The target is the peptidase C51 domain of the probable autolysin SsaALP from Staphylococcus aureus.

Target sequence: TPTATTGSNGNASSFNHQNLYTAGQCTWYVFDRRAQAGSPISTYWSDAKYWAGNAANDGYQVNNTPSVGSIMQSTPGPYGHVAYVERVNGDGSILISEMNYTYGPYNMNYRTIPASEVSSYAFIH

Starting antibody Fv, numbered sequentially along each chain: VH: EVQLVQSGAEVKKPGASVKVSCKASGYSFTSSLYHWVRQAPGQGLEWIGYIYPGNGYTTYARKFQGRVTMTADTSTSTVYMELSSLRSEDTAVYYCARSFYVFLNVLAYWGQGTLVTVSS VL: DVQVTQSPSSLSASVGDRVTITCRSSQSPPDPHIEQMASWYLHKPGKAPQLLIYETSNRASGVPDRFSGSGSGTDFTLTISSLQPEDFATYYCQQKHGNTITFGQGTKVEIK

A model of the two together, with the target as the first chain:
Amino acid sequence: TPTATTGSNGNASSFNHQNLYTAGQCTWYVFDRRAQAGSPISTYWSDAKYWAGNAANDGYQVNNTPSVGSIMQSTPGPYGHVAYVERVNGDGSILISEMNYTYGPYNMNYRTIPASEVSSYAFIH
Amino acid sequence: EVQLVQSGAEVKKPGASVKVSCKASGYSFTSSLYHWVRQAPGQGLEWIGYIYPGNGYTTYARKFQGRVTMTADTSTSTVYMELSSLRSEDTAVYYCARSFYVFLNVLAYWGQGTLVTVSS
Amino acid sequence: DVQVTQSPSSLSASVGDRVTITCRSSQSPPDPHIEQMASWYLHKPGKAPQLLIYETSNRASGVPDRFSGSGSGTDFTLTISSLQPEDFATYYCQQKHGNTITFGQGTKVEIK
Repeated sequence: TPTATTGSNGNASSFNHQNLYTAGQCTWYVFDRRAQAGSPISTYWSDAKYWAGNAANDGYQVNNTPSVGSIMQSTPGPYGHVAYVERVNGDGSILISEMNYTYGPYNMNYRTIPASEVSSYAFIH
Repeated sequence: EVQLVQSGAEVKKPGASVKVSCKASGYSFTSSLYHWVRQAPGQGLEWIGYIYPGNGYTTYARKFQGRVTMTADTSTSTVYMELSSLRSEDTAVYYCARSFYVFLNVLAYWGQGTLVTVSS
Repeated sequence: DVQVTQSPSSLSASVGDRVTITCRSSQSPPDPHIEQMASWYLHKPGKAPQLLIYETSNRASGVPDRFSGSGSGTDFTLTISSLQPEDFATYYCQQKHGNTITFGQGTKVEIK
């Protein structure tokens, strides 16, 4: 059963902080998914396209190598897109979960990213 | 601990409406989705729709579009499902269920069920 | 509309038997990179449904390890490795397609 998680520093109340990203958007989804997994992030990173830079400024590791629980960031379009890495497969492909990708606001989906494309994305750890 | 407590059984005539309540306990009321699922006698589970109490967003199964309305009262942590133009085939046990919206279709917590009987 | 079909619709089994239930959706996602997932629920008369498996293979809290889930694409499987007396119930798979949640028709597991 999915359960509420404690914060990364052991303070559960600190990552239950209000999610200020726009409801139904990819940023809103990833913020709460990270909180649920116990790896909270800032609610102030703005549009998805800015997350890698803002995460780095906040001391998060950012590189092109996925790990389970990391955030995949891409910059297409005016706002960019973020997703949560659910699994890293043995062939180098990854399974992500995301919102507002195929089915519009409030709709989450899972997607496999082929190994050949993985290095083209930023991952926030 | 999360609990979902539903209103009591209802008996209705065809053409009437019924409004079933589901009171949630816990901090996650406005960060969760509340689903309604029914089971008619001898039948399987049938999803009706959900509401996100955080802003009132709803989604309904096509079969129920136009007949169902879901609402939420954040001050009492209660969600409601109203089904109108009742027919005998709407006789069923109606369940509310909760998911986190990051696990939208993972119905982890369920109410006890509310029997709605539609008889002429 | 997407239909989700379980097989079998019912079965008779003895304590200790291995039980396998399959779940198949009528449609693949329109984007070939989208991965479907399944959830599984147990339902006994007079009780609320109980989540067993989510995200295809994850056991819910408190669910014994004799329950396992697998699958991909349109086809998913619930396995009970050694059936126990408390496992005689109806099992439902559930999939999500877009904003629509669909339950299978159910599989009733009865004592032989």

All structures and effects on binding described here come from computation, and none has been measured.

The first design makes the light-chain changes D31Y, S61N and N99S, and is predicted to bind far worse than the starting antibody, our initial reference. In the reference, light Ser61 hydrogen-bonds through its backbone to target Thr1, light Asn99 holds target Asn107 through both backbone and side chain, and light Asp31 only grazes target Tyr101 and Thr102. The altered antibody cannot be placed reliably on the target, so its contacts cannot tell us which change does the harm. None is kept.

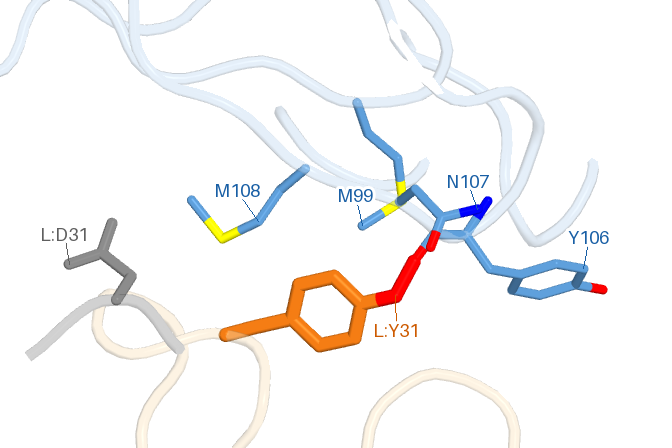
Light D31Y near target Met99, Tyr106, Asn107 and Met108, with the old binder laid onto the new pose, the old side chain in gray, the new in orange and target residues in blue. Each close-up shows one of several predicted models, with close polar atoms joined by dashes; the text goes by what most predictions agree on, which may be fewer bonds.

With light G98L, predicted binding is about the same. Glycine at this CDR-L3 position hardly reaches target Tyr103 and Asn107, whereas leucine rests against Tyr103. Meanwhile CDR-L1 loses contacts with target Thr102, Arg111 and Thr112, which may cancel the gain. The reference keeps glycine.

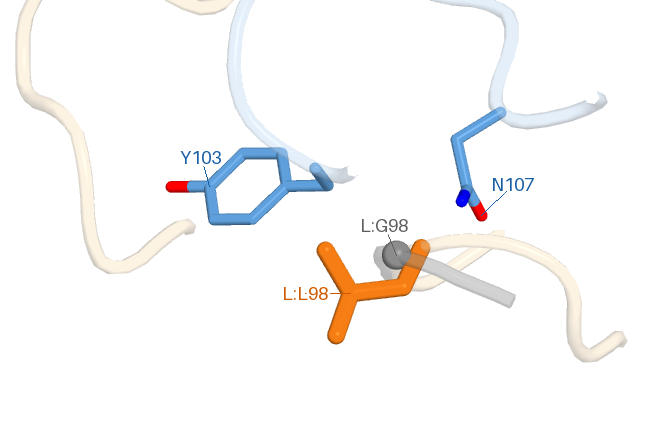
Light G98L beside target Tyr103 and Asn107.

Heavy F100E, in CDR-H3, makes little difference to predicted binding. The phenylalanine ring lies against target Pro2 and Thr3, while glutamate instead forms a hydrogen bond to target Gln36. Heavy Gly26 and Tyr27 also pick up contacts along target Ser8 to Gly10. One set of interactions seems to stand in for another, and the reference stays.

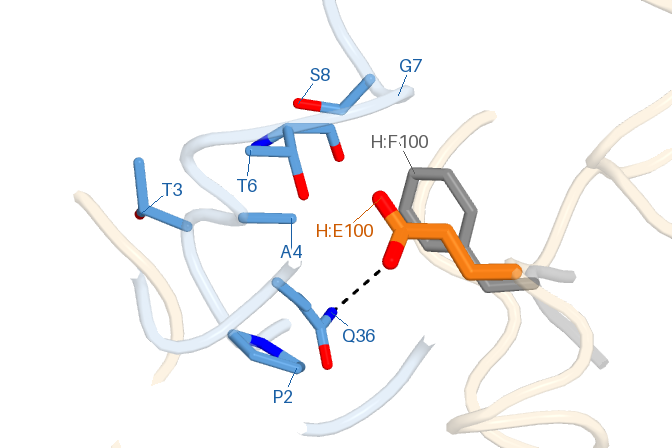
Heavy F100E with target Gln36 and N-terminal residues including Pro2 and Thr3.

When heavy N55M is combined with light Y54M and G98M, the modelled interface deteriorates sharply. The changes remove the CDR-H2 amide that hydrogen-bonds to target Tyr106 and the framework ring that sits against target Pro2, and they add bulk near target Tyr103. No dependable bound structure emerges, so the cause is unresolved. The design is set aside.

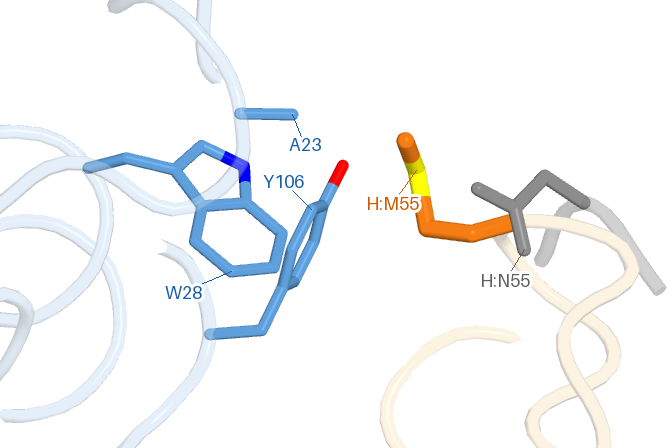
Heavy N55M near target Ala23, Trp28 and Tyr106, with the old binder laid onto the new pose.

Pairing heavy N55K with light G98Y is predicted to diminish binding. Lysine touches target Ala23 but lacks asparagine's hydrogen bond to target Tyr106. The new tyrosine lies against target Tyr103 and Asn107, while light His33 loses its backbone bond to target Thr112 and light Ile34 leaves target Thr102. The added packing may not repay the lost hydrogen bonds, though neither change is isolated here. Both are dropped.

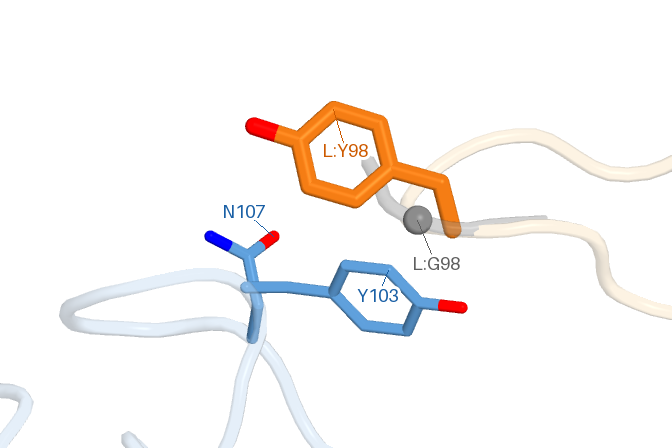
Light G98Y beside target Tyr103 and Asn107.

A design carrying heavy Y52A, Y57M and V102M is predicted to bind worse than the reference. In CDR-H2, Ala52 and Met57 still touch target Tyr106, but alanine loses the tyrosine's reach to target Trp28. In CDR-H3, Met102 keeps valine's contacts with target Tyr29, Asp32 and Arg33 and extends to Gln36. The antibody shifts, and heavy Phe103 comes away from target Arg33 and Gln36. Lost aromatic surface or crowding along this target helix could be responsible, and the reference stands.

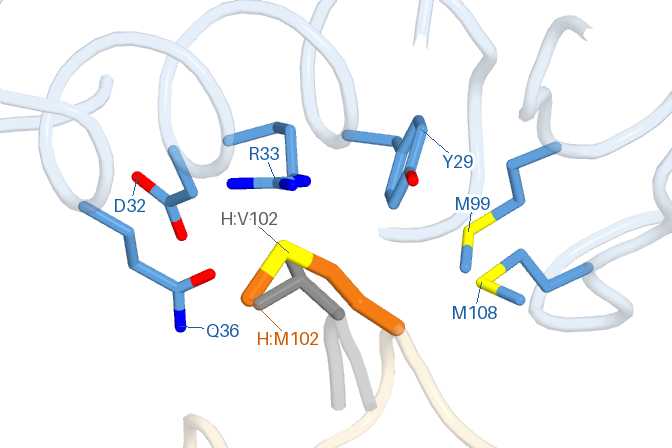
Heavy V102M with target Tyr29, Asp32, Arg33 and Gln36.

Heavy N55M and Y101W together with light Y54L leave predicted binding roughly level. Heavy Tyr101 hydrogen-bonds to target Asn19, Trp28 and Asp32. Tryptophan exchanges those bonds for packing among target Trp28, Tyr29, Met99 and Tyr106, a plausible home for a large ring. In the shifted complex, heavy Met55 meets target Ala23 in place of Tyr106, and light Leu54 loses target Pro2. The changes are not kept, but they show that heavy N55M can be tolerated in some combinations.

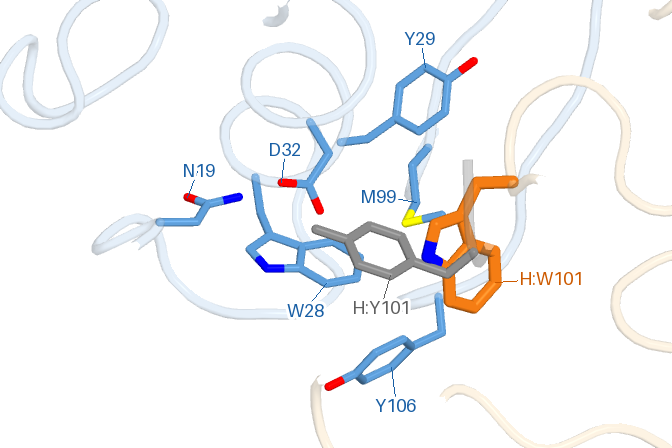
Heavy Y101W among target Asn19, Trp28, Tyr29, Asp32, Met99 and Tyr106.

Light G98M on its own is predicted to bind about as well as the reference, which stays in place. Like leucine, methionine reaches target Tyr103, which glycine only brushes. The antibody also moves, bringing heavy Tyr27 against target Ala12 and Ser13. This change alone therefore does not account for the sharp decline of the design with three new methionines.

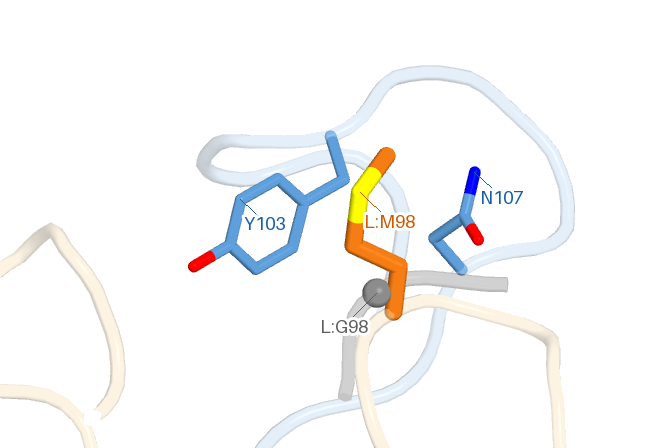
Light G98M beside target Tyr103 and Asn107.

Next come heavy Y101L and F103T with light G98F, and the modelled interface neither improves nor deteriorates appreciably. Heavy Leu101 gives up tyrosine's hydrogen bonds, lies against target Tyr29 and Asp32, and bonds through its backbone to Gln36. Heavy Thr103 loses the ring's contacts with target Pro2, Arg33 and Gln36, while light Phe98 gains target Tyr103. The antibody resettles with new hydrogen bonds from CDR-H1 and CDR-H2, which may compensate. The reference is unchanged.

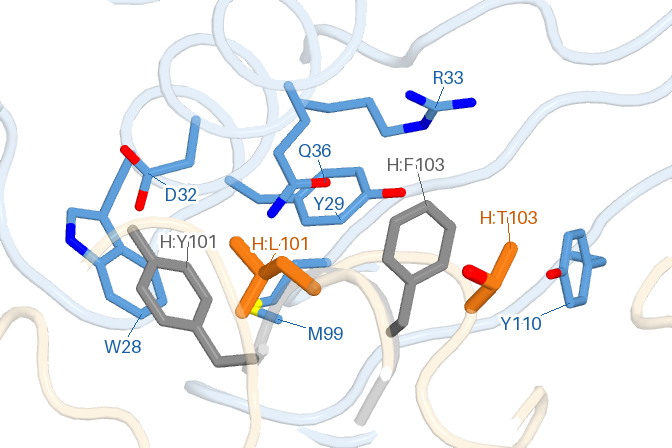
Heavy Y101L and F103T with target Trp28, Tyr29, Asp32, Arg33, Gln36 and Tyr110.

Heavy Y57F has no clear effect on predicted binding. Either ring packs against target Tyr106, suggesting that the hydroxyl of this CDR-H2 tyrosine contributes little. A few contacts appear elsewhere without evident benefit, and tyrosine is retained.

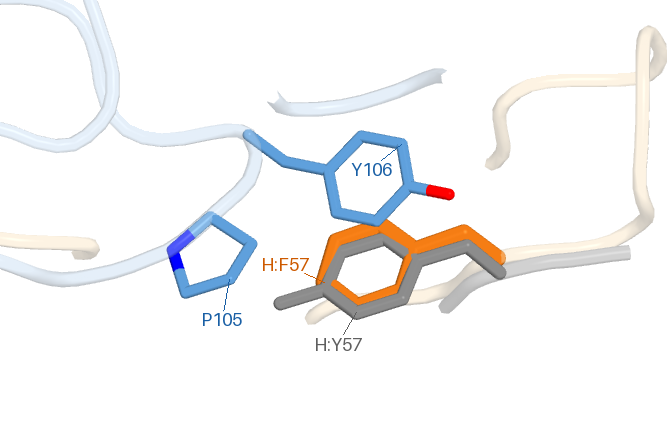
Heavy Y57F beside target Pro105 and Tyr106.

With light E35L and N99A, predicted binding holds steady. Leucine in CDR-L1 loses glutamate's hydrogen bond to target Thr112 but keeps the packing on target Leu95 and Tyr110. It also preserves the backbone-to-backbone bond with Tyr110, a kind of bond that needs no particular side chain. Alanine largely releases target Asn107. New contacts from heavy Tyr27 and Ser28 to target Ala12, made as the antibody shifts, may offset these losses. Neither change is adopted.

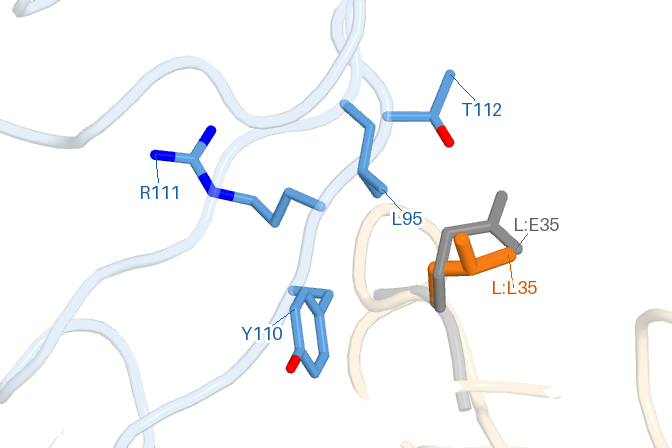
Light E35L with target Leu95, Tyr110, Arg111 and Thr112.

The combination of heavy F100I and Y101S with light N99S is predicted to bind much as the reference does. Isoleucine loses the ring's hold on target Pro2 and Thr3. Heavy Ser101 keeps only a hydrogen bond to target Asp32, and light Ser99 scarcely reaches target Asn107. Heavy Phe103 also leaves target Arg33 and Gln36. The contacts do not explain why these losses cost so little. The reference stays.

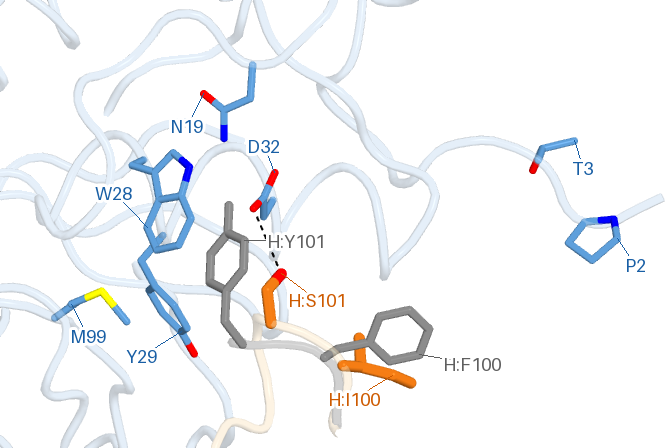
Heavy Y101S and F100I with target Pro2, Thr3, Asn19, Trp28 and Asp32.

Heavy L33F, in CDR-H1, is predicted to boost binding. Leucine makes no lasting contact with the target, whereas phenylalanine reaches both target Trp28 and Tyr106. Its larger, flat ring probably suits this aromatic patch. CDR-H3 adjusts as well: heavy Tyr101 loses its packing on target Trp28 and its bond to Asp32, joining heavy Phe100 against target Gln36, while heavy Phe103 gains target Met108. As the only change, L33F earns the credit, and this design becomes the reference.

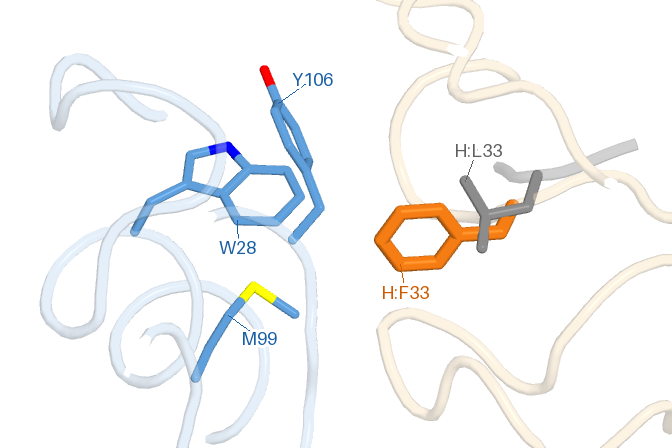
Heavy L33F with target Trp28, Met99 and Tyr106.

Against this reference, heavy F33V and Y57R with light G98T give about the same predicted binding. Valine loses the ring's contacts with target Trp28 and Tyr106, while arginine, like the tyrosine before it, lies against Tyr106. Light Thr98 packs against target Tyr103, replacing a backbone bond that glycine now makes to target Asn107. The antibody shifts, and new bonds from heavy Ser28 and Thr30 to target Asn16 may mask the loss of the ring. The reference keeps heavy Phe33.

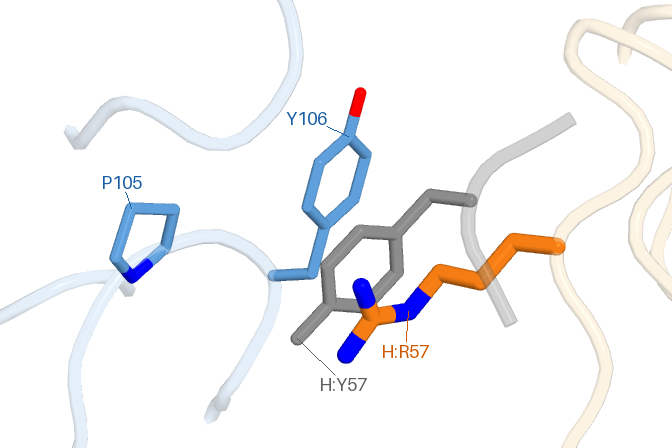
Heavy Y57R beside target Pro105 and Tyr106.

When heavy Y101S is paired with light I34V, the modelled interface improves. In the reference, heavy Tyr101 only leans on target Gln36, but serine touches target Trp28 and restores the hydrogen bond to Asp32. Heavy Leu104 also gains target Tyr106. Light Val34 gives up isoleucine's packing on target Thr102, Tyr103 and Asn109. A small hydroxyl side chain may fit better once heavy Phe33 lies against target Trp28, which could explain why the earlier design containing Y101S brought no gain. Neither change is tested alone, however, and both pass into the new reference.

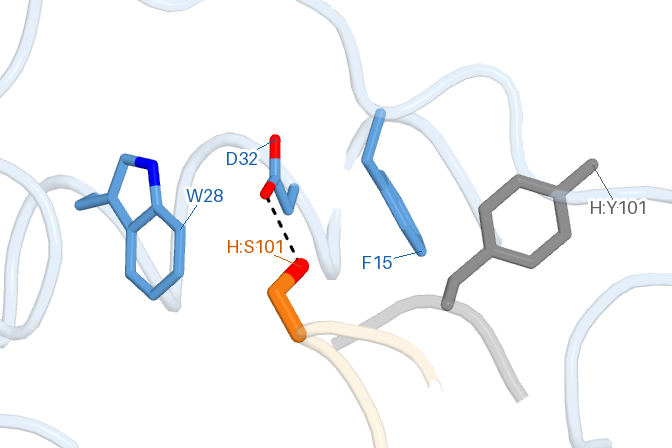
Heavy Y101S near target Phe15, Trp28 and Asp32, with the old binder laid onto the new pose.

A design adding heavy F103W with light P32S and H33D is predicted to bind slightly better. Tryptophan keeps phenylalanine's contacts with target Pro2 and Met108 and also spans to Gln36. Light Asp33 retains histidine's packing on target Arg111 and backbone bond to Thr112, and its negative charge adds a salt bridge to that arginine. Light position 32 has no stable contact before or after. Some packing on target Trp28, Tyr29 and Thr112 is lost elsewhere, perhaps limiting the gain. The changes are kept together, with their separate shares unknown.

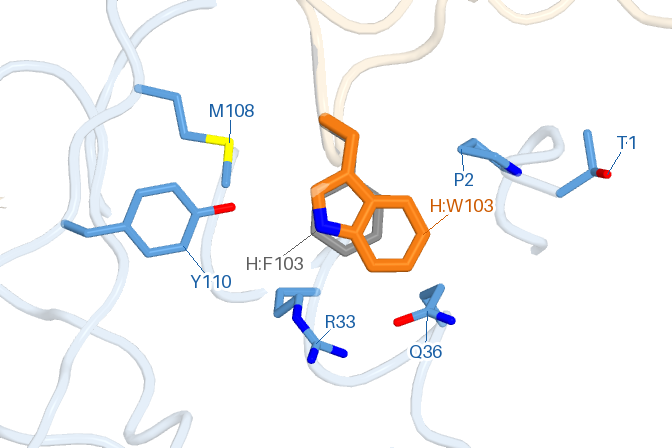
Heavy F103W with target Pro2, Arg33, Gln36, Met108 and Tyr110.

This last design is the best overall. It carries heavy L33F, Y101S and F103W and light P32S, H33D and I34V, has a confidently modelled interface, and is predicted to bind far better than the starting antibody.

Final sequence: VH: EVQLVQSGAEVKKPGASVKVSCKASGYSFTSSFYHWVRQAPGQGLEWIGYIYPGNGYTTYARKFQGRVTMTADTSTSTVYMELSSLRSEDTAVYYCARSFSVWLNVLAYWGQGTLVTVSS VL: DVQVTQSPSSLSASVGDRVTITCRSSQSPPDSDVEQMASWYLHKPGKAPQLLIYETSNRASGVPDRFSGSGSGTDFTLTISSLQPEDFATYYCQQKHGNTITFGQGTKVEIK

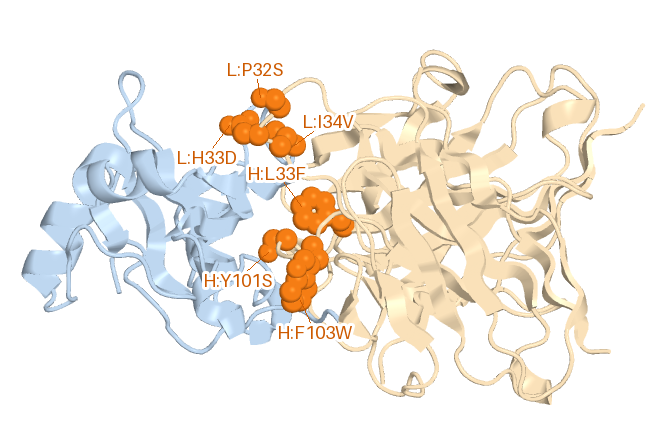
The whole final complex, with the target pale blue, the binder pale orange and side chains that differ from the start as orange spheres.

For this target, the predictions favor an aromatic ring at heavy 33 against target Trp28 and Tyr106, the only gain traced to a single change. Heavy Asn55 supports it with a hydrogen bond to Tyr106, and heavy Leu104 and Tyr57 add packing, with phenylalanine serving about equally at 57. Along the target helix, the favored combination is a small hydrogen-bond donor at heavy 101 for Asp32, valine at heavy 102 against Asp32 and Arg33, and a large aromatic at heavy 103 linking Gln36 with Pro2 and Met108. Heavy Phe100 and light Tyr54 and Ser61 hold the target's N-terminus.

On the light chain, the predictions favor backbone bonds from positions 33 and 35 to the target strand at Thr112 and Tyr110, probably helped by an acidic side chain at 33 facing target Arg111. Light Met37 and Glu55 engage target Tyr110, and light Lys96 bonds to target Asn107 and Met108.

Extra bulk at light 98 reaches target Tyr103 but offers no predicted benefit, so added contact alone is a poor guide. The combinations to avoid are light D31Y with S61N and N99S, heavy N55M with light Y54M and G98M, heavy N55K with light G98Y, and the loss of both CDR-H2 tyrosine rings alongside heavy V102M. Those warnings apply to the groups, since several of their members are tolerated in other designs.